# Side-chain recognition of a Caulobacteraceae DUF4154 protein by a minibinder

The site considered here, on a DUF4154 domain-containing protein from Caulobacteraceae, sets methionine, phenylalanine and alanine side chains beside charged arginines. A binder must therefore cover an oily surface while accommodating its polar border. Both the complex structures and the effects on binding described below were computed, not measured.

Target sequence: MLAGFSPVQAGDGAREIQVATRTLSFLDGGPTGKVVFAIVFDPSKPASVAEKDQVMAALGSGMAASGVTVVGKPVDISALSSAGDAGALYLTRGVNYAAAGAYAKSKKMLSISSDMACVQSGACVMSVAATPKVEIVVNSATAAAIGARFKAAFKMMIREI

Starting minibinder sequence: MTIEEVEKLIREMVKRDPKKAKMAREALKVYKELFPEEESEEKMDAFVDELDKELEEIEKKAQ

Co-folded model of the target and the binder:
């Protein structure tokens, strides 16, 4: 893609969702098979909509990793209940993290973002950066609040706050 | 994490407690799965394979 687009380009959301998908296999009692990620966006925020579109494109008809296949479902922040029985919320940049995080906690759902501010605030269980390098940060208190336990070997390879 | 950082972490852990060699081998597999593009696939495979062989010997000796 001449306009700075390709399957291997960093920063278009594809790498972050790939890394997030890989982490699911290290969740104790985690899903096998198909898992729905609610891709939460705010239609009033162009960056949020753009990230939602990029993530949905990257997931395609399903993204497979380690016995799990992630399928995306776009969910408007104003209608979080439409997430239904999704296995996780994936919060795009610009959405109200506090509101989405509170919803995820009430439903005992994972909450994941590409924005480190989310995990730092405690609204997300995990944030994932892939540019310039992969960094995975887990908020221990938020994980505990939803009963999420990650394998010990996984915790050695990521940052816990 | 770079290969160098992971190697240091793992070697220090098993130096302190060789009985953790099994955990170290699992952590190395996690590293490869989570960070497959930190290095070329060939360099990553060589690193993981060589260190895993060393850890396997330490694990056997610690049993």

The starting design, 63 residues long, made most of its contacts through its second helix, which lay across target F26, A152–F154, M156 and M157 and ended near target R15 and R22. Its first helix also reached target M156. Each candidate was made from, and compared with, the best design at that point, called the parent. All substitutions refer to the binder.

## The second helix and the phenylalanine–methionine surface

With E26D and V30L, engagement with the target was predicted to fade sharply. Binder V30 had rested against target F26, A153, F154 and M157, whereas leucine kept only F26 and M157. Aspartate also gave up the glancing contact of binder E26 with target A153. Compact, branched valine may fit here better than leucine, although the two substitutions were not separated.

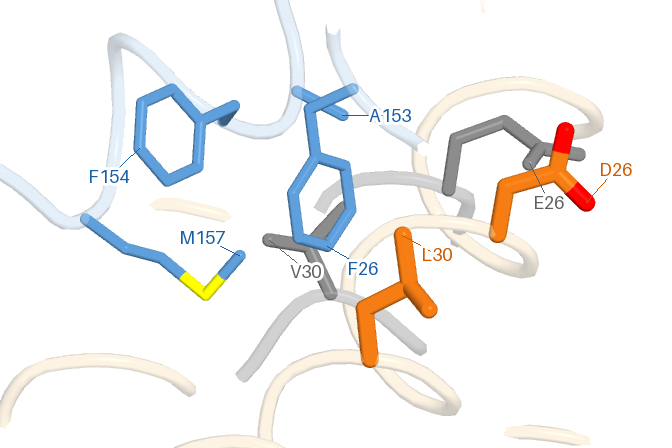
V30L and E26D near target F26, A153, F154 and M157, with old side chains gray, new ones orange and target residues blue. Only one of the repeated predictions is pictured each time, with dashes for its possible hydrogen bonds; the description keeps to bonds found in a majority of the models.

E33I with L34W gave a far worse predicted binder, for which no reliable pose emerged. Binder L34 had nestled among target R22, T23, F26, I136 and F154, while E33 lay against target F26 and hydrogen-bonded to S66. Tryptophan may have overfilled the leucine's pocket, and an isoleucine side chain cannot form that hydrogen bond.

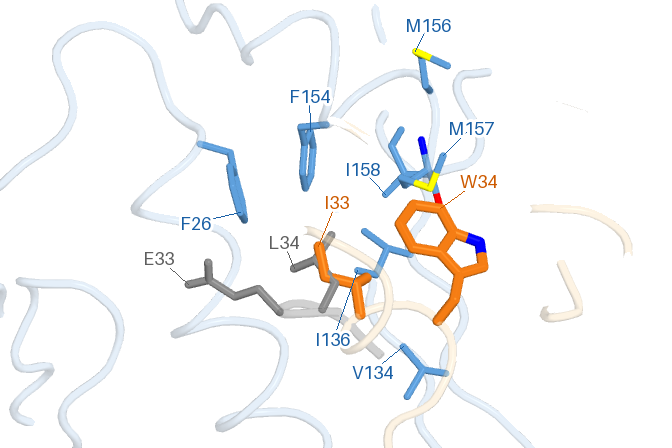
L34W and E33I, laid onto the parent's pose, near target F26, V134, I136, F154 and M156–I158.

The pairing of A27G and Y31M greatly weakened predicted affinity. Binder A27 had sat against target A153 and M156, which glycine only grazed, and methionine did not maintain the contact of Y31 with target M157. Losing both a methyl group and an aromatic ring probably left this surface poorly covered, and glycine also tends to destabilize helices.

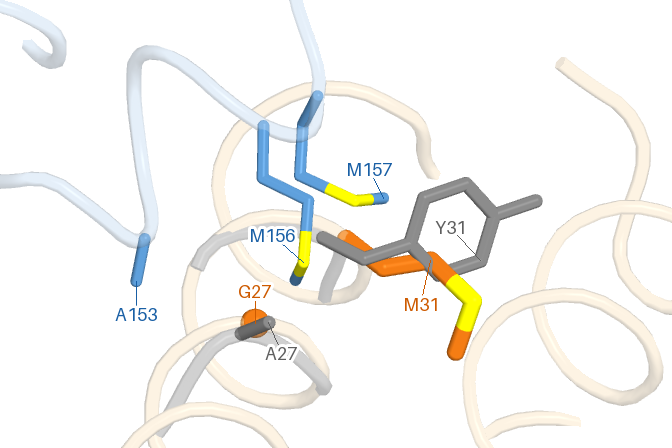
A27G and Y31M beside target A153, M156 and M157.

In terms of predicted binding, A27F with F35M was a long step backward from the parent. Phenylalanine at binder position 27 reached target M156 and M157 but left A153, and binder M1 lost M157. M35 retained its predecessor's contact with target V134, adding M157 and a backbone hydrogen bond to R22. These gains evidently did not compensate, perhaps because the ring disturbed a close approach that alanine allowed.

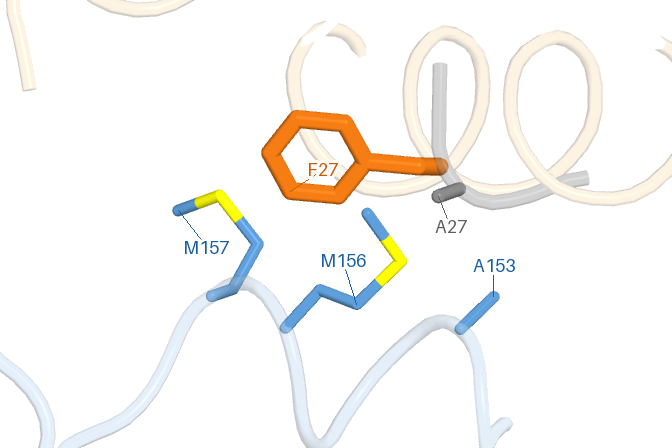
A27F beside target A153, M156 and M157.

## The two helices around target M156 and M157

The L9F and E26F candidate was expected to engage the target less well. In the first helix, F9 extended the original leucine's contact with target M156 to M157, while binder A27 shifted from M156 to M157. The new ring at binder position 26 merely brushed target A153, as glutamate had. The added aromatic bulk may have rearranged the packing without tightening it.

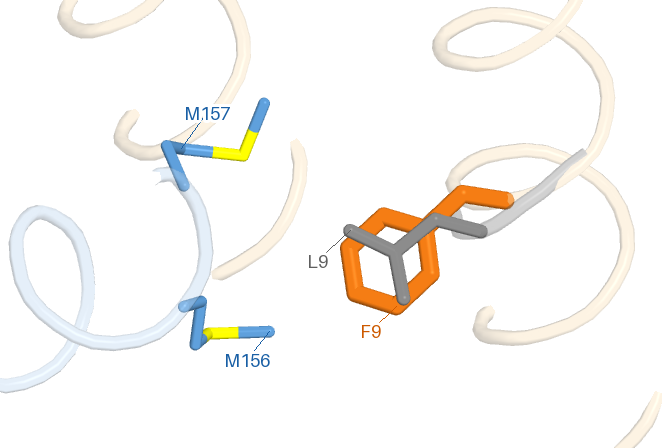
L9F beside target M156 and M157.

V6M together with Y31F made a worse binder in the prediction. Methionine turned the marginal contact of binder V6 with target M157 into a full one, and phenylalanine lay against M157 as tyrosine had. With nothing visibly lost, the contacts did not explain the decline.

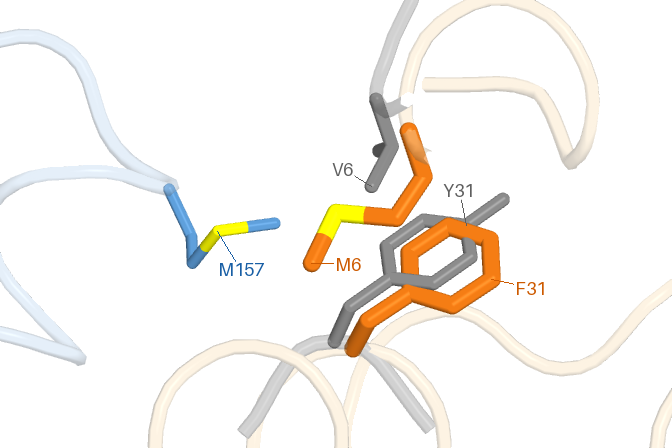
Y31F and V6M around target M157.

Combining Y31W with E33P severely reduced computed affinity and left the pose uncertain. Proline could not reproduce the hydrogen bond from binder E33 to target S66, and its missing amide hydrogen may have disrupted the second helix. Tryptophan may also have been too large for the place of Y31 against target M157. Either could account for the result.

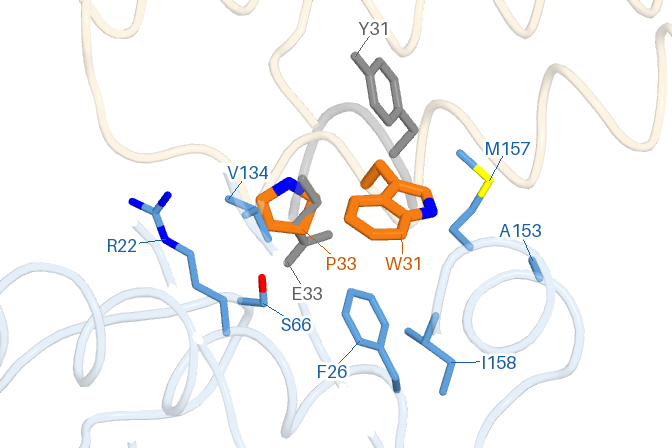
E33P and Y31W near target R22, F26, S66, V134, A153, M157 and I158.

For predicted binding, L9M with M23L was an improvement over the parent. Binder M9 touched both target M156 and M157, where leucine had reached only M156. Binder L23 kept the old contacts with target A152 and M156 and added A153. Flexible methionine and branched leucine plausibly followed this surface more closely, though their shares of the gain were unknown. Both were carried forward into the new parent.

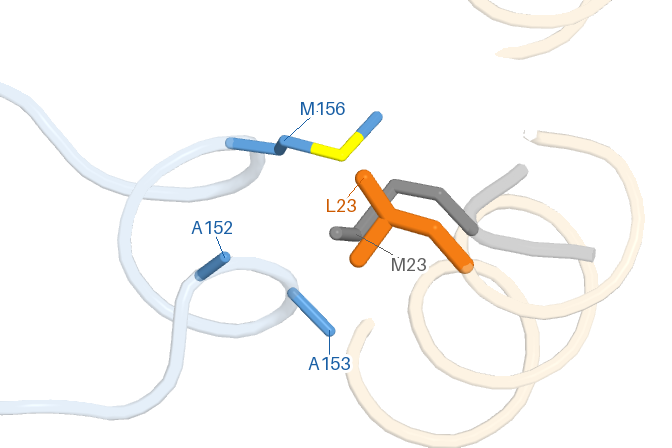
M23L against target A152, A153 and M156.

With Y31F alone, engagement was predicted to remain about steady, and the parent was retained. Either ring lay against target M157, so the tyrosine hydroxyl appeared dispensable. This pointed to V6M as the likelier cost in the earlier pair, although the parent had since changed.

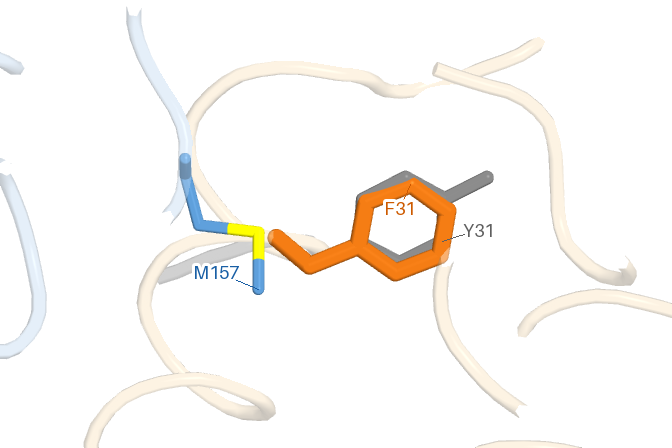
Y31F against target M157.

L23V with E33S yielded a poorer predicted binder. Of the contacts made by binder L23, valine kept target A153 but lost A152 and M156. Binder E33 had lain along target R22 and F26 and hydrogen-bonded to S66, whereas serine only skimmed the first two and lost the bond. Both replacements seemed too short for the distances involved.

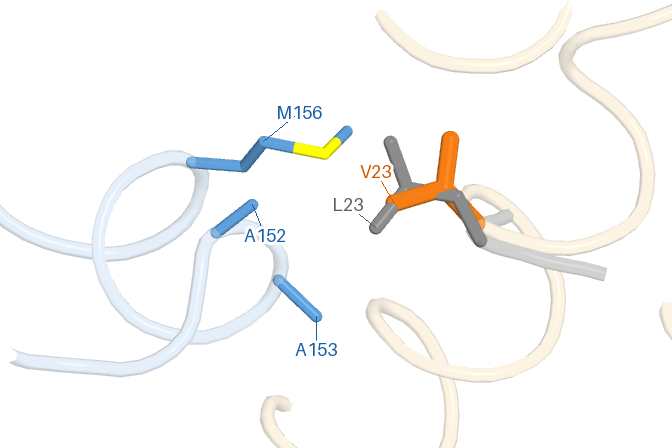
L23V beside target A152, A153 and M156.

V6H lowered predicted affinity substantially. Histidine touched target M157, as valine did in this parent, but binder M1 lost its contact with that residue while A27 gained one. Since both histidine and methionine at position 6 accompanied declines, a small side chain may best fit this corner, where several binder residues converge.

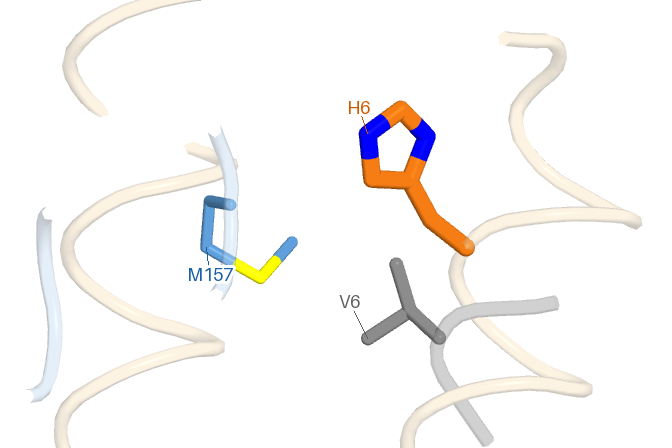
V6H beside target M157.

In modelled binding, V30Y with Y31V fell far behind the parent. Binder Y30 kept target F26 and A153 but lost F154 and M157, and V31 scarcely reached M157. Binder M9, E33 and L34 each lost a contact too. The binder's N-terminus made new contacts with target K133 and V134, including a salt bridge from E5 to K133, suggesting that exchanging the large and small residues had shifted the binder.

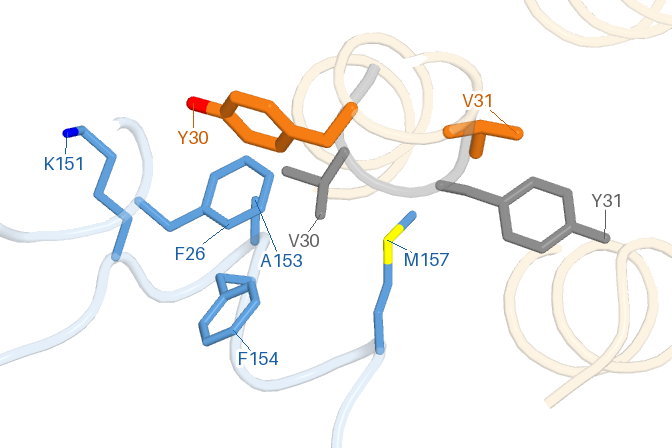
V30Y and Y31V near target F26, K151, A153, F154 and M157.

## The second helix from its nonpolar face to the arginine border

The E37D candidate's engagement was expected to stay essentially level, so the parent was kept. At the end of the second helix, aspartate preserved the salt bridge that glutamate had made with target R15. This position apparently tolerated a shorter side chain when the negative charge remained.

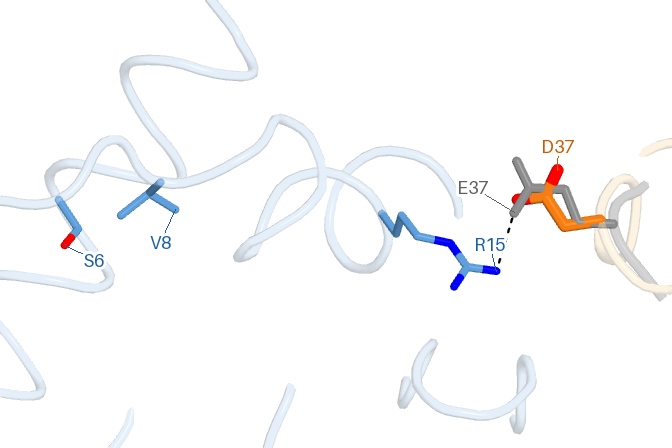
E37D near target S6, V8 and R15.

A27P with V30Q produced a much worse predicted binder with no dependable pose. Binder A27 and V30 had together covered target F26, A153, F154, M156 and M157. Proline probably distorted the helix, while glutamine would have brought a polar amide into nonpolar surroundings. Their effects could not be distinguished.

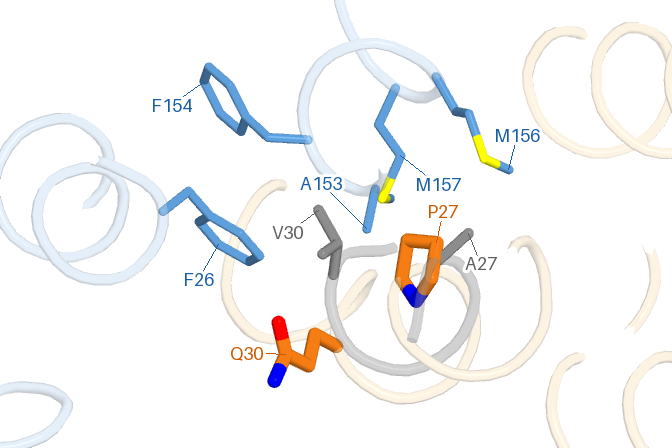
V30Q and A27P near target F26, A153, F154, M156 and M157.

L23Q and A27Y together cut predicted affinity sharply. Glutamine kept none of the contacts of binder L23 with target A152, A153 and M156. Tyrosine retained those of alanine and added target M157, but binder M13 lost target M156 and V30 lost F154. As with phenylalanine at position 27, the ring may have held its neighbours away from the surface.

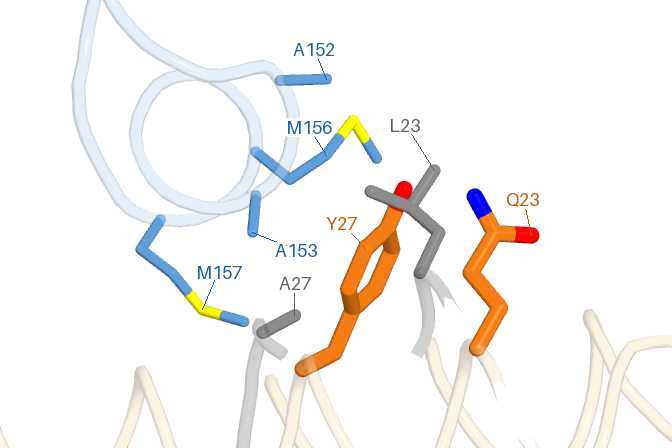
A27Y and L23Q beside target A152, A153, M156 and M157.

As far as predicted binding went, L34R with E42I was a major setback, and the complex could not be modelled with confidence. Arginine would have placed a positive charge in the leucine's largely nonpolar pocket, next to target R22. Binder E42, in the third helix, had made no lasting target contact, so L34R was the more plausible cause, though it was not tested alone.

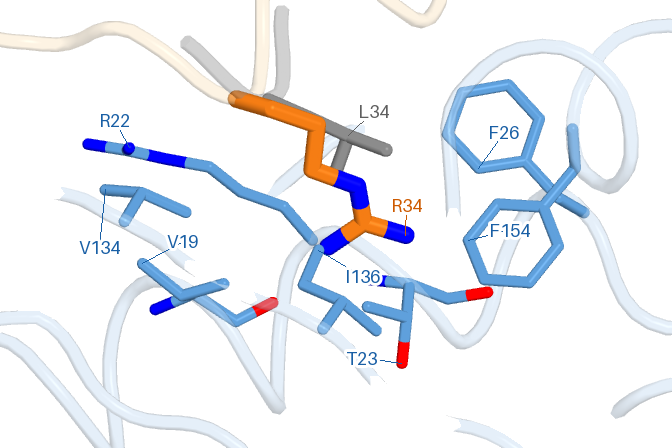
L34R, laid onto the parent's pose, among target V19, R22, T23, F26, V134, I136 and F154.

With E37K, engagement with the target was predicted to weaken. The salt bridge to target R15 disappeared, and lysine found no stable partner. A new hydrogen bond from the backbone of binder E33 to target R22 did not make up the difference. Taken with E37D, this suggested that negative charge was what position 37 contributed.

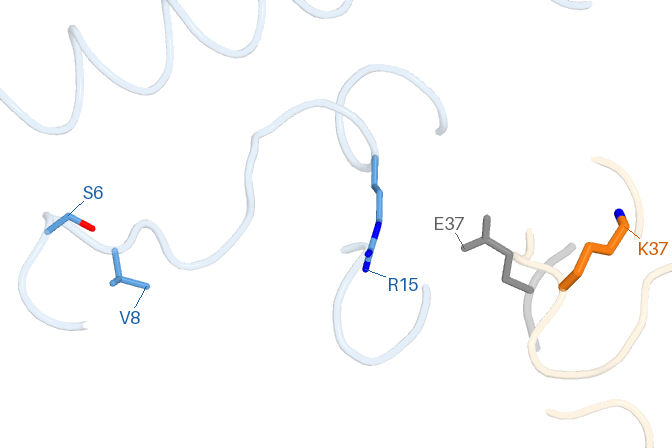
E37K near target S6, V8 and R15.

P36K gave a better predicted binder and became the new parent. Proline had made only slight contact with target R22 in the preceding parent, whereas lysine lay against it despite their like charges. Binder E38 also gained contact with target V134 and a hydrogen bond to its backbone. Lysine's methylene chain, or the backbone freedom gained by removing proline, may have outweighed the repulsion.

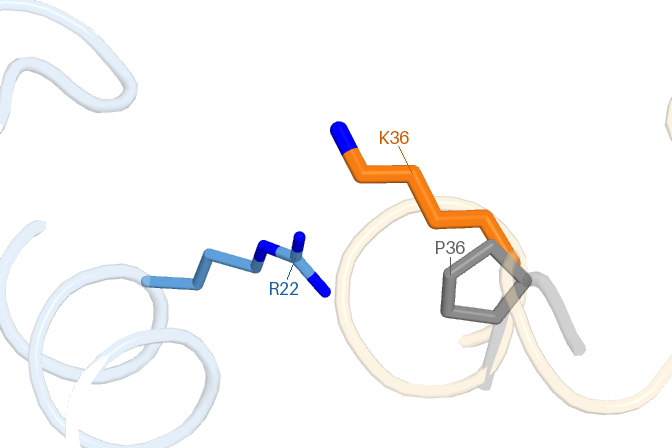
P36K beside target R22.

E26Y with F35S markedly diminished computed affinity, leaving the parent in place. Tyrosine at binder position 26 settled against target K151 and A153, but serine abandoned the contact of F35 with target V134. Binder E38 also lost its packing against V134, and L34 lost target F26. Removing the ring at position 35 may have loosened this end of the helix, although E26Y could have contributed.

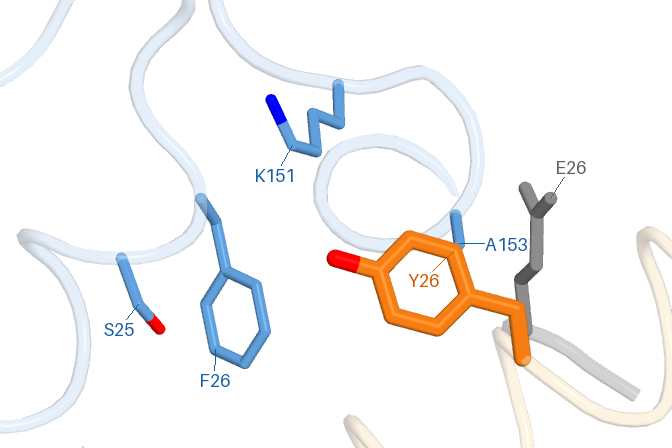
E26Y near target S25, F26, K151 and A153.

## What the predictions favor at this site

The best design overall carried L9M, M23L and P36K. It was predicted to bind far better than the starting design, with a confidently modelled interface.

Final minibinder sequence: MTIEEVEKMIREMVKRDPKKAKLAREALKVYKELFKEEESEEKMDAFVDELDKELEEIEKKAQ

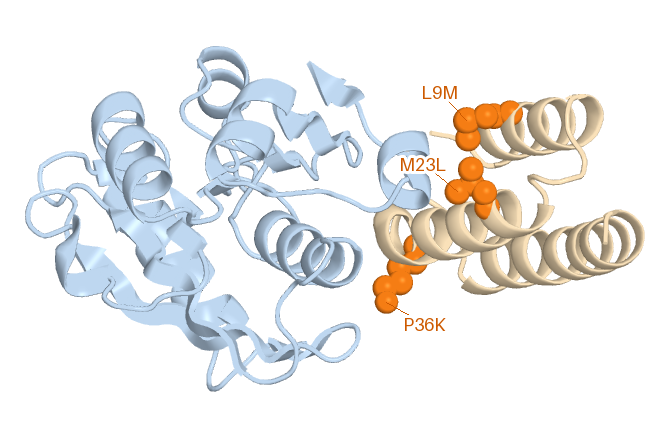
The whole final complex, with the target pale blue, the binder pale orange and side chains that differ from the start as orange spheres.

The predictions favored a closely fitted nonpolar face on the second helix. Binder L34 occupied the pocket bounded by target R22, T23, F26, I136 and F154, while compact V30 and A27 lay against the stretch from target A153 to M157. Binder L23 covered target A152, A153 and M156, and M1, V6, M9 and M13 completed the packing around the two target methionines. Position 31 accepted tyrosine or phenylalanine against target M157, and F35 covered target V134.

At the border, the models favored binder E33, long enough to reach target S66, and an acidic residue at position 37, whose partner was target R15 in earlier designs and R22 in the final one. Lysine was preferred to proline at position 36, with binder E38 lying against target K133 and V134.

The changes to avoid, on these predictions, were larger side chains at binder positions 6, 27 and 30, polar or shortened ones at 23 and 35, replacement of L34, proline or glycine within the second helix, and positive charge at 37. Many of these were examined only in pairs, so their individual costs remained inferences. Overall, the target appeared to reward side chains sized to its surface, and new contacts seldom helped when they displaced existing ones.